The target is a DUF5678 domain-containing protein from Candidatus Nealsonbacteria.

Target sequence: MAYKENAEWFYQHFPEIQTEYAGQIVVIHNQTIIFSYLDPQEGLPRLSAMIRGNPDSNQFFIHYVKRPNEIILGFVEGAVSRPSFYFSRHNVKILLY

Starting minibinder sequence: GAKYIDINFDDDGKITKASIYDEDDNEKEVEAVPIDEYKSDDNHWKYYEIELYDEDSGDVLYKIDLLLKYYDDDDGNEIPQALGDVKRVIQ

Computed backbone of the complex, before any changes:
Amino acid sequence: MAYKENAEWFYQHFPEIQTEYAGQIVVIHNQTIIFSYLDPQEGLPRLSAMIRGNPDSNQFFIHYVKRPNEIILGFVEGAVSRPSFYFSRHNVKILLY
Amino acid sequence: GAKYIDINFDDDGKITKASIYDEDDNEKEVEAVPIDEYKSDDNHWKYYEIELYDEDSGDVLYKIDLLLKYYDDDDGNEIPQALGDVKRVIQ
Repeated sequence: MAYKENAEWFYQHFPEIQTEYAGQIVVIHNQTIIFSYLDPQEGLPRLSAMIRGNPDSNQFFIHYVKRPNEIILGFVEGAVSRPSFYFSRHNVKILLY
Repeated sequence: GAKYIDINFDDDGKITKASIYDEDDNEKEVEAVPIDEYKSDDNHWKYYEIELYDEDSGDVLYKIDLLLKYYDDDDGNEIPQALGDVKRVIQ
């Protein structure tokens, strides 16, 4: 199943996903959440291993599930693990507060 | 204190420059050393484990785990995403 179909599924089901996964990273494949994590220290190595070991990983939709009261430009201060990474083609910017 | 980190890459995914900016937007250029790297065969995913260090003191300032998604399709319908973890190293 293509990345686009998994992305569309995420947005179509966002209220339910937000209820269960608010504040987490979710990994969607075949219109199913196959992995999620709250703490990137524990989750990111496992996600990296999953991507390295799965030939269909280019189909994954991986996305942060914003909390209901989160403002994208005004992230909550003090979180140890934040989705404050911004990526363009040749640049990553990491907000530290 | 530091406000943000800025890391630049070339087309092959090699780190070309890294800087730390303070609250006044003063730039401090640092060395970035990738101690682990992975690139998928289709270039959709790149993973890095990076140490940022101060050239003058030799201290490691930050450790960064970084996962980059570049493409899903060849049509340019990419949604750029970076996932990561950053830790300040206490000296």

Every structure and outcome here comes from a prediction of the interface, with no affinity measured.

Let's talk about A82L+L83Y, both in the binder's seventh strand, where A82 rests on target F87 and L83 on target I25 and I62. The pair leaves predicted binding about the same, so the starting sequence remains the working design. L82 reaches target F85 as well as F87, while Y83 keeps the leucine's partners and hydrogen-bonds to the backbone of target I62. Binder Q81 loses its own bond to that backbone, so the gains and the loss may cancel.

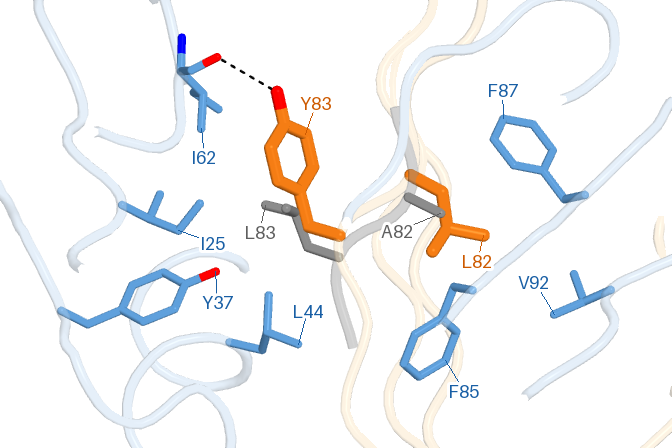
A82L+L83Y near target I25, I62, F85 and F87, with old side chains in gray, new ones in orange and target residues in blue. Dashes in these pictures mark polar contacts in a single prediction; only those that persist from model to model count as bonds in the text.

On the same strand, Q81D replaces the glutamine that lies against target I62 and bonds to its backbone. It makes for a better predicted binder and is carried forward. D81 contacts target V76 instead, and elsewhere binder Y38 meets target I51, binder S40 meets target Y3, and binder D41 forms a backbone hydrogen bond with target N58. A few other contacts disappear, so the benefit may come from a broader resettling of the interface.

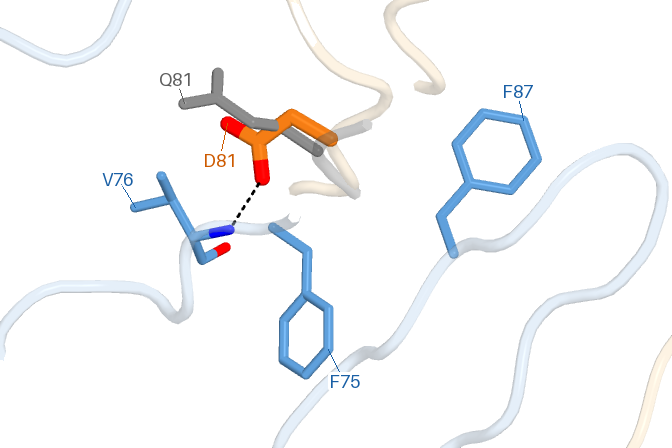
Q81D with target F75, V76 and F87, the old binder superposed on the new pose.

Y4W+P80E changes a first-strand tyrosine lying on target L95 and a loop proline lying on target F87. The modelled interface becomes weaker. W4 adds target K93, but E80 only grazes target Y3 and F87, and binder L68 also leaves F87. Trading nonpolar cover on that ring for a carboxylate is a plausible cost, though neither substitution is tested alone.

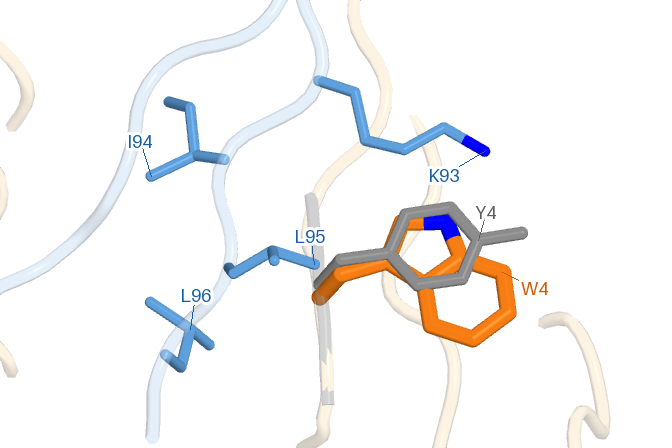
Y4W beside target K93 through L96, with the old binder overlaid on the new pose.

D85Y puts an aromatic ring in the seventh strand, where the aspartate only brushes target Q41, L44 and F85. This variant is predicted to perform worse than the working design. Y85 makes just a glancing contact with target L44, and binder S40 and D41 lose their contacts with target Y3 and N58. The ring apparently finds too little surface to make up for those losses.

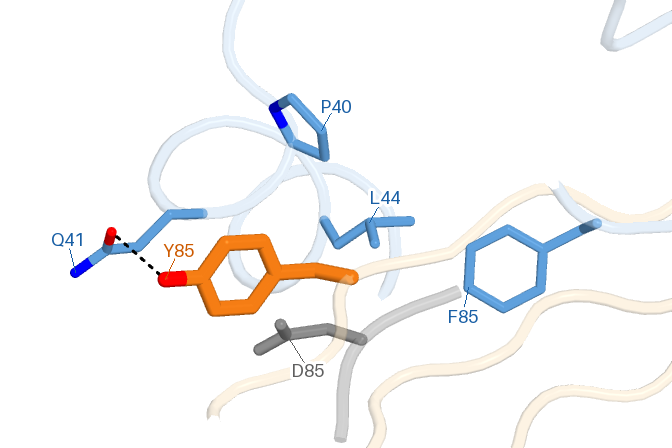
D85Y among target P40, Q41, L44 and F85.

Consider I64Y+D65Y in the sixth strand, where I64 sits against target I94 and D65 hardly reaches target F85. The pair hurts predicted binding badly. The binder shifts, Y64 lands on target L96, and Y65 only skims target Q41. Binder I5 stops packing against target I94, and binder D36 and Y38 both lose target R52. A tyrosine may be too bulky for the isoleucine's place, but either substitution could drive the movement.

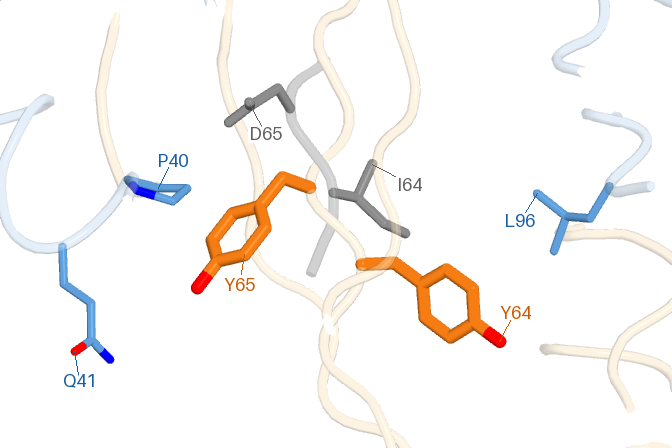
I64Y+D65Y with target P40, Q41 and L96, the old binder superposed on the new pose.

D65Y+L67M changes the same lightly engaged aspartate along with a sixth-strand leucine that touches target I62. Relative to the working design, this gives a much poorer predicted binder. Y65 does settle on target P40 and L44, and M67 keeps I62, but the pose moves, binder L66 loses target V92 and binder L68 loses target F87. The new packing seems to come at the expense of the strand's existing hydrophobic contacts.

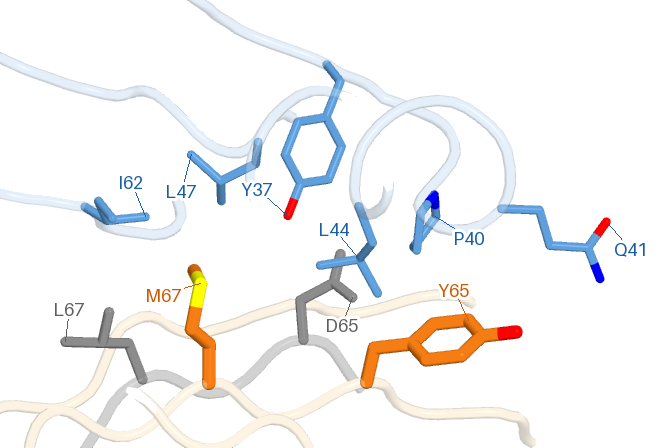
D65Y+L67M near target P40, L44 and I62, with the old binder overlaid on the new pose.

A2Q+D81R alters a loop alanine at the fringe of target L96 and the aspartate that contacts target V76. The interface is expected to weaken. Q2 lies on target L95 and bonds to the backbone of L96, while R81 meets target A79 in a shifted pose. The contacts that binder Y38, S40 and D41 gained with Q81D vanish, which suggests that the long, positive arginine undoes that arrangement, although A2Q may contribute.

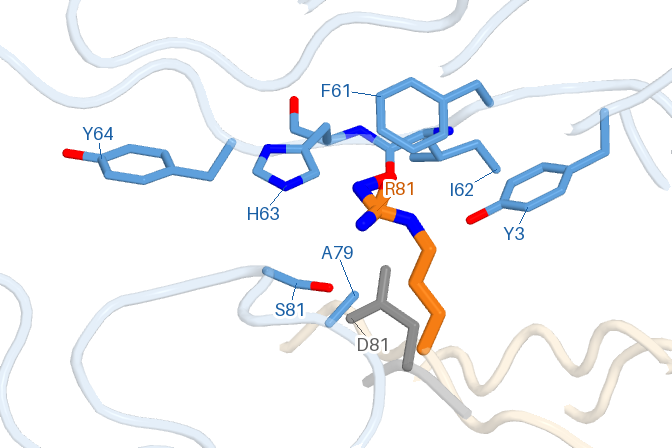
D81R with target residues including I62, H63, A79 and S81, the old binder superposed on the new pose.

D10E+S40L changes two loop residues, D10 at the edge of target H90 and S40 against target Y3. The variant performs far worse in the prediction than the working design. It cannot be placed reliably on the target, so there are no trustworthy contacts to explain the loss or assign it to either substitution.

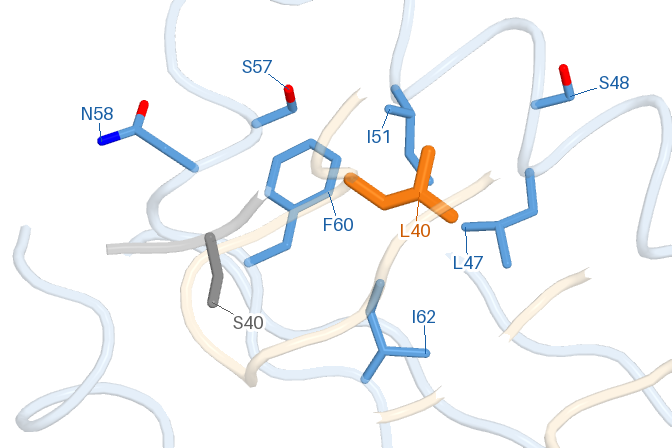
S40L near target I51, S57 and N58, with the variant overlaid on the earlier design's pose.

Now take K3R+D65W. In the first strand, K3 pairs through its backbone with target L96, while D65 still makes only marginal contact with target F85. The pair helps predicted binding and joins the working design. R3 keeps the backbone bond, and W65 spreads over target Q41, L44 and P45. Binder Y47 and L67 also close on L44, and binder W45 bonds to target S57, although the contacts gained earlier by binder Y38, S40 and D41 go. A broad indole covering this target helix is the likeliest explanation, but it is not separated from K3R. Aromatic character alone seems no guarantee, given both D65Y variants.

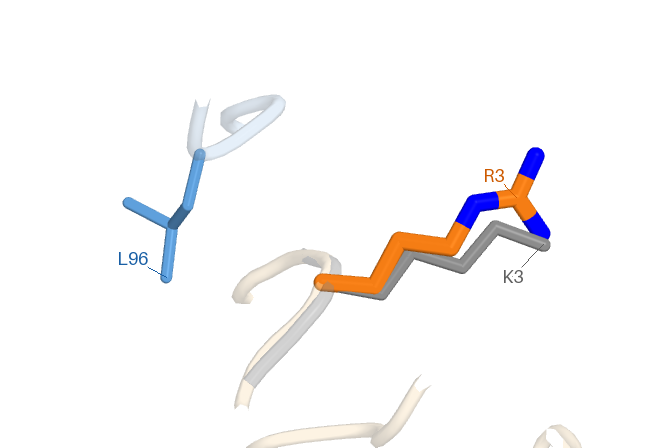
K3R beside target L96, the old binder superposed on the new pose.

R3K+Y4W restores lysine at the position paired with target L96 and enlarges the tyrosine resting on target L95. The result is a far poorer predicted binder than the working design. The backbone bond survives and W4 again adds target K93, but binder D6 no longer packs against that lysine, and binder L67 loses target L44. These modest changes do not readily explain so large a drop. Y4W has now appeared in two losing pairs, which makes it suspect without proving the case.

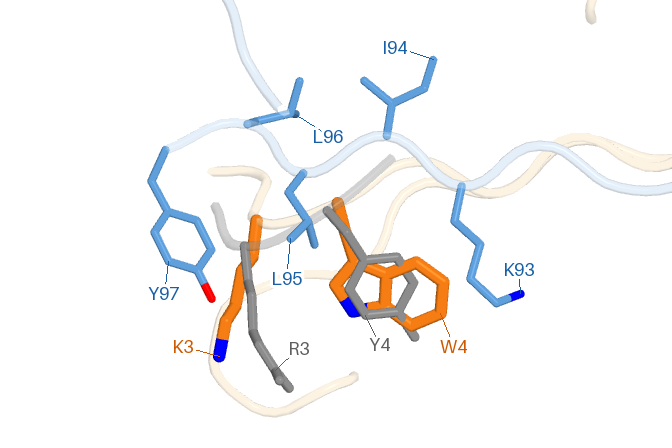
R3K+Y4W alongside target K93 through Y97.

D85Y returns in a different setting: binder D85 now lies on target P40 and Q41 and hydrogen-bonds to Q41, close to the like charge of target D39. With tyrosine there, the computed interface becomes weaker. Y85 keeps the packing and removes the charge opposition, but the hydrogen bond goes, as does the contact of binder K87 with Q41. Since tyrosine also lost when that bond was absent, the position may simply suit a small polar residue better.

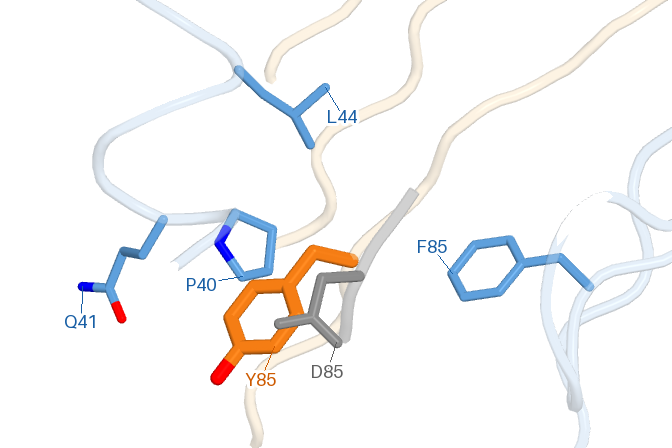
D85Y next to target P40, Q41, L44 and F85.

I7V+D36E shortens a first-strand isoleucine that packs against target V92 and lengthens a fourth-strand aspartate that forms a salt bridge with target R52. The variant is predicted to perform far worse than the working design. V7 retains its backbone bonds to target N91 and V92 but loses the packing, and E36 scarcely contacts R52. Both interactions seem sensitive to a single carbon's difference, though their shares of the loss are unknown.

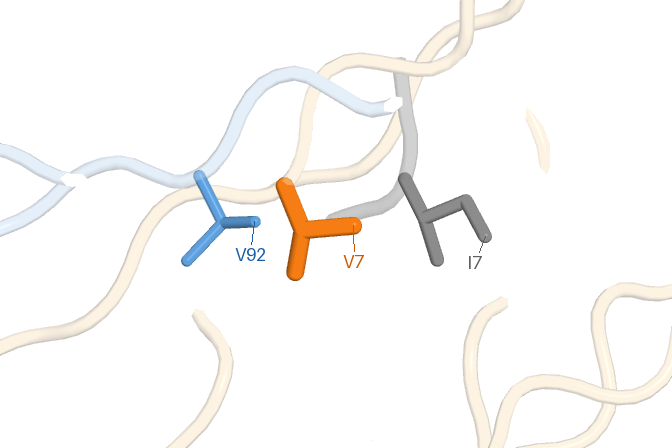
I7V opposite target V92.

Let's turn to I5Y, at a first-strand residue that shares a backbone hydrogen bond with target I94 and leans on target L96. It hurts predicted binding severely. Y5 keeps the bond and touches both side chains, so little looks amiss locally. Farther away, binder Y47 and L67 lose target L44, and binder W45 loses its bond to target S57. The larger ring may prevent the binder from seating well on the target's strand and helices at once.

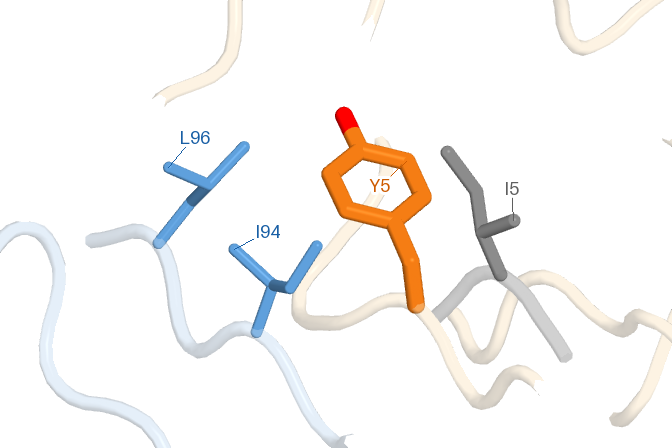
I5Y with target I94 and L96.

N8D+A82V changes a first-strand asparagine that hydrogen-bonds to target N91 and a seventh-strand alanine that now has no consistent target contact. Together they make a better predicted binder, and both are kept. D8 preserves the bond and V82 reaches target F85, while binder L83 loses target I25. Valine plausibly fills a hydrophobic gap. However, leucine also reached F85 without a net gain when paired with L83Y, so the new charge on D8 may matter too.

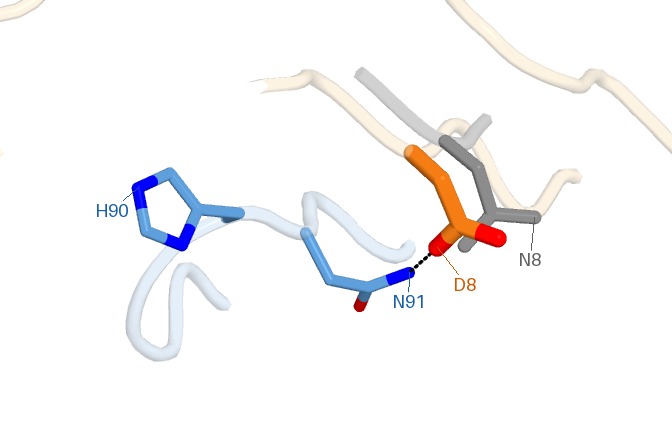
N8D beside target H90 and N91.

H44Q replaces a loop histidine that only brushes target N58. The modelled interface becomes stronger, and the substitution is carried forward. Q44 is no more engaged with N58, but binder F9 gains target N91 and binder L66 gains target F87. The effect is presumably indirect, since the glutamine's own contacts do not explain it.

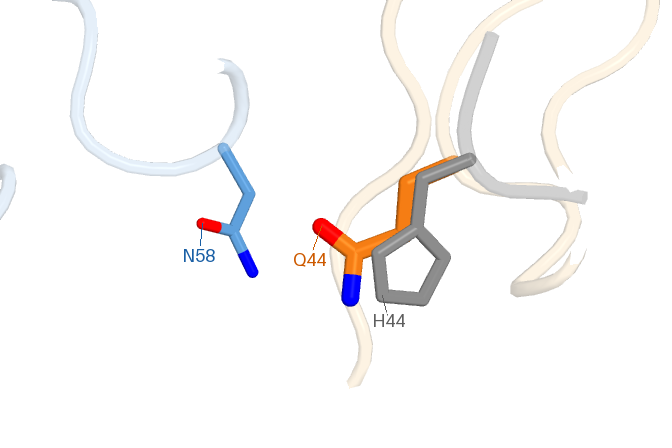
H44Q near target N58.

W45I changes the adjacent fifth-strand tryptophan, which covers target I51, S57 and I62 and hydrogen-bonds to S57. This variant is expected to perform worse than the working design. I45 still touches I51 and S57 but loses I62 and the bond, and binder L67 comes off target I51. Being hydrophobic is probably not enough here, as isoleucine has neither the indole's reach nor its hydrogen-bond donor.

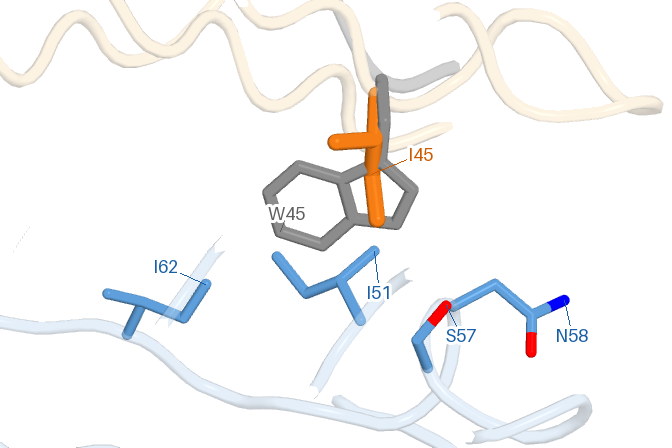
W45I among target I51, S57, N58 and I62.

Consider Y71F, which removes the hydroxyl from a loop tyrosine in faint contact with target Y3. Predicted binding is essentially unchanged, and the working design keeps its tyrosine. F71 sits more fully on Y3, but binder F9 and L66 give up target N91 and F87 respectively, perhaps an even trade.

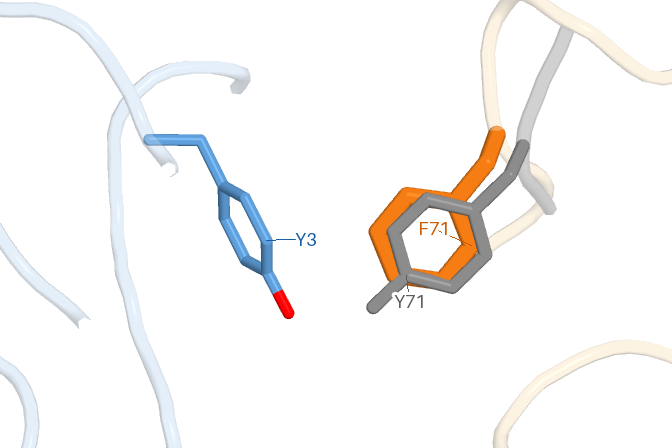
Y71F next to target Y3.

The best design overall carries K3R+N8D+H44Q+D65W+Q81D+A82V. It is predicted to be far better than the start, with a confidently modelled interface.

Final sequence: GARYIDIDFDDDGKITKASIYDEDDNEKEVEAVPIDEYKSDDNQWKYYEIELYDEDSGDVLYKIWLLLKYYDDDDGNEIPDVLGDVKRVIQ

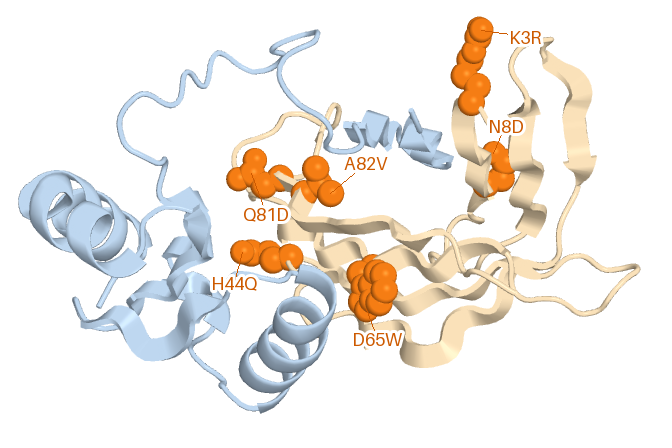
The final complex, with the target in pale blue, the binder in pale orange and side chains that differ from the start as orange spheres.

The predictions favor a binder whose first strand pairs, through the backbones of positions 3, 5, 7 and 9, with target L96, I94, V92 and H90. They prefer isoleucine to tyrosine at binder position 5 and, less certainly, isoleucine at 7 and 64 and tyrosine at 4. Short polar side chains complete this edge, with binder D6, D8 and D11 engaging target K93, N91 and H90. Nonpolar binder L66, L68, P80 and V82 cover target F85 and F87.

Against the target's helices, the predictions favor tryptophan at binder position 45 and probably at 65, supported by Y47 and L67, with aspartates at 36 and 85 facing target R52 and Q41. Binder D81 and Q44 each help as single substitutions, apparently indirectly. The clearest things to avoid are tyrosine at 5 or 85 and isoleucine at 45. Evidence from pairs also cautions against tryptophan at 4, tyrosine at 64 or 65, glutamate at 36 or 80, arginine at 81, and D10E+S40L. Extra packing by a new side chain is a poor guide on its own, because many variants gain it while the predicted interface as a whole gets worse.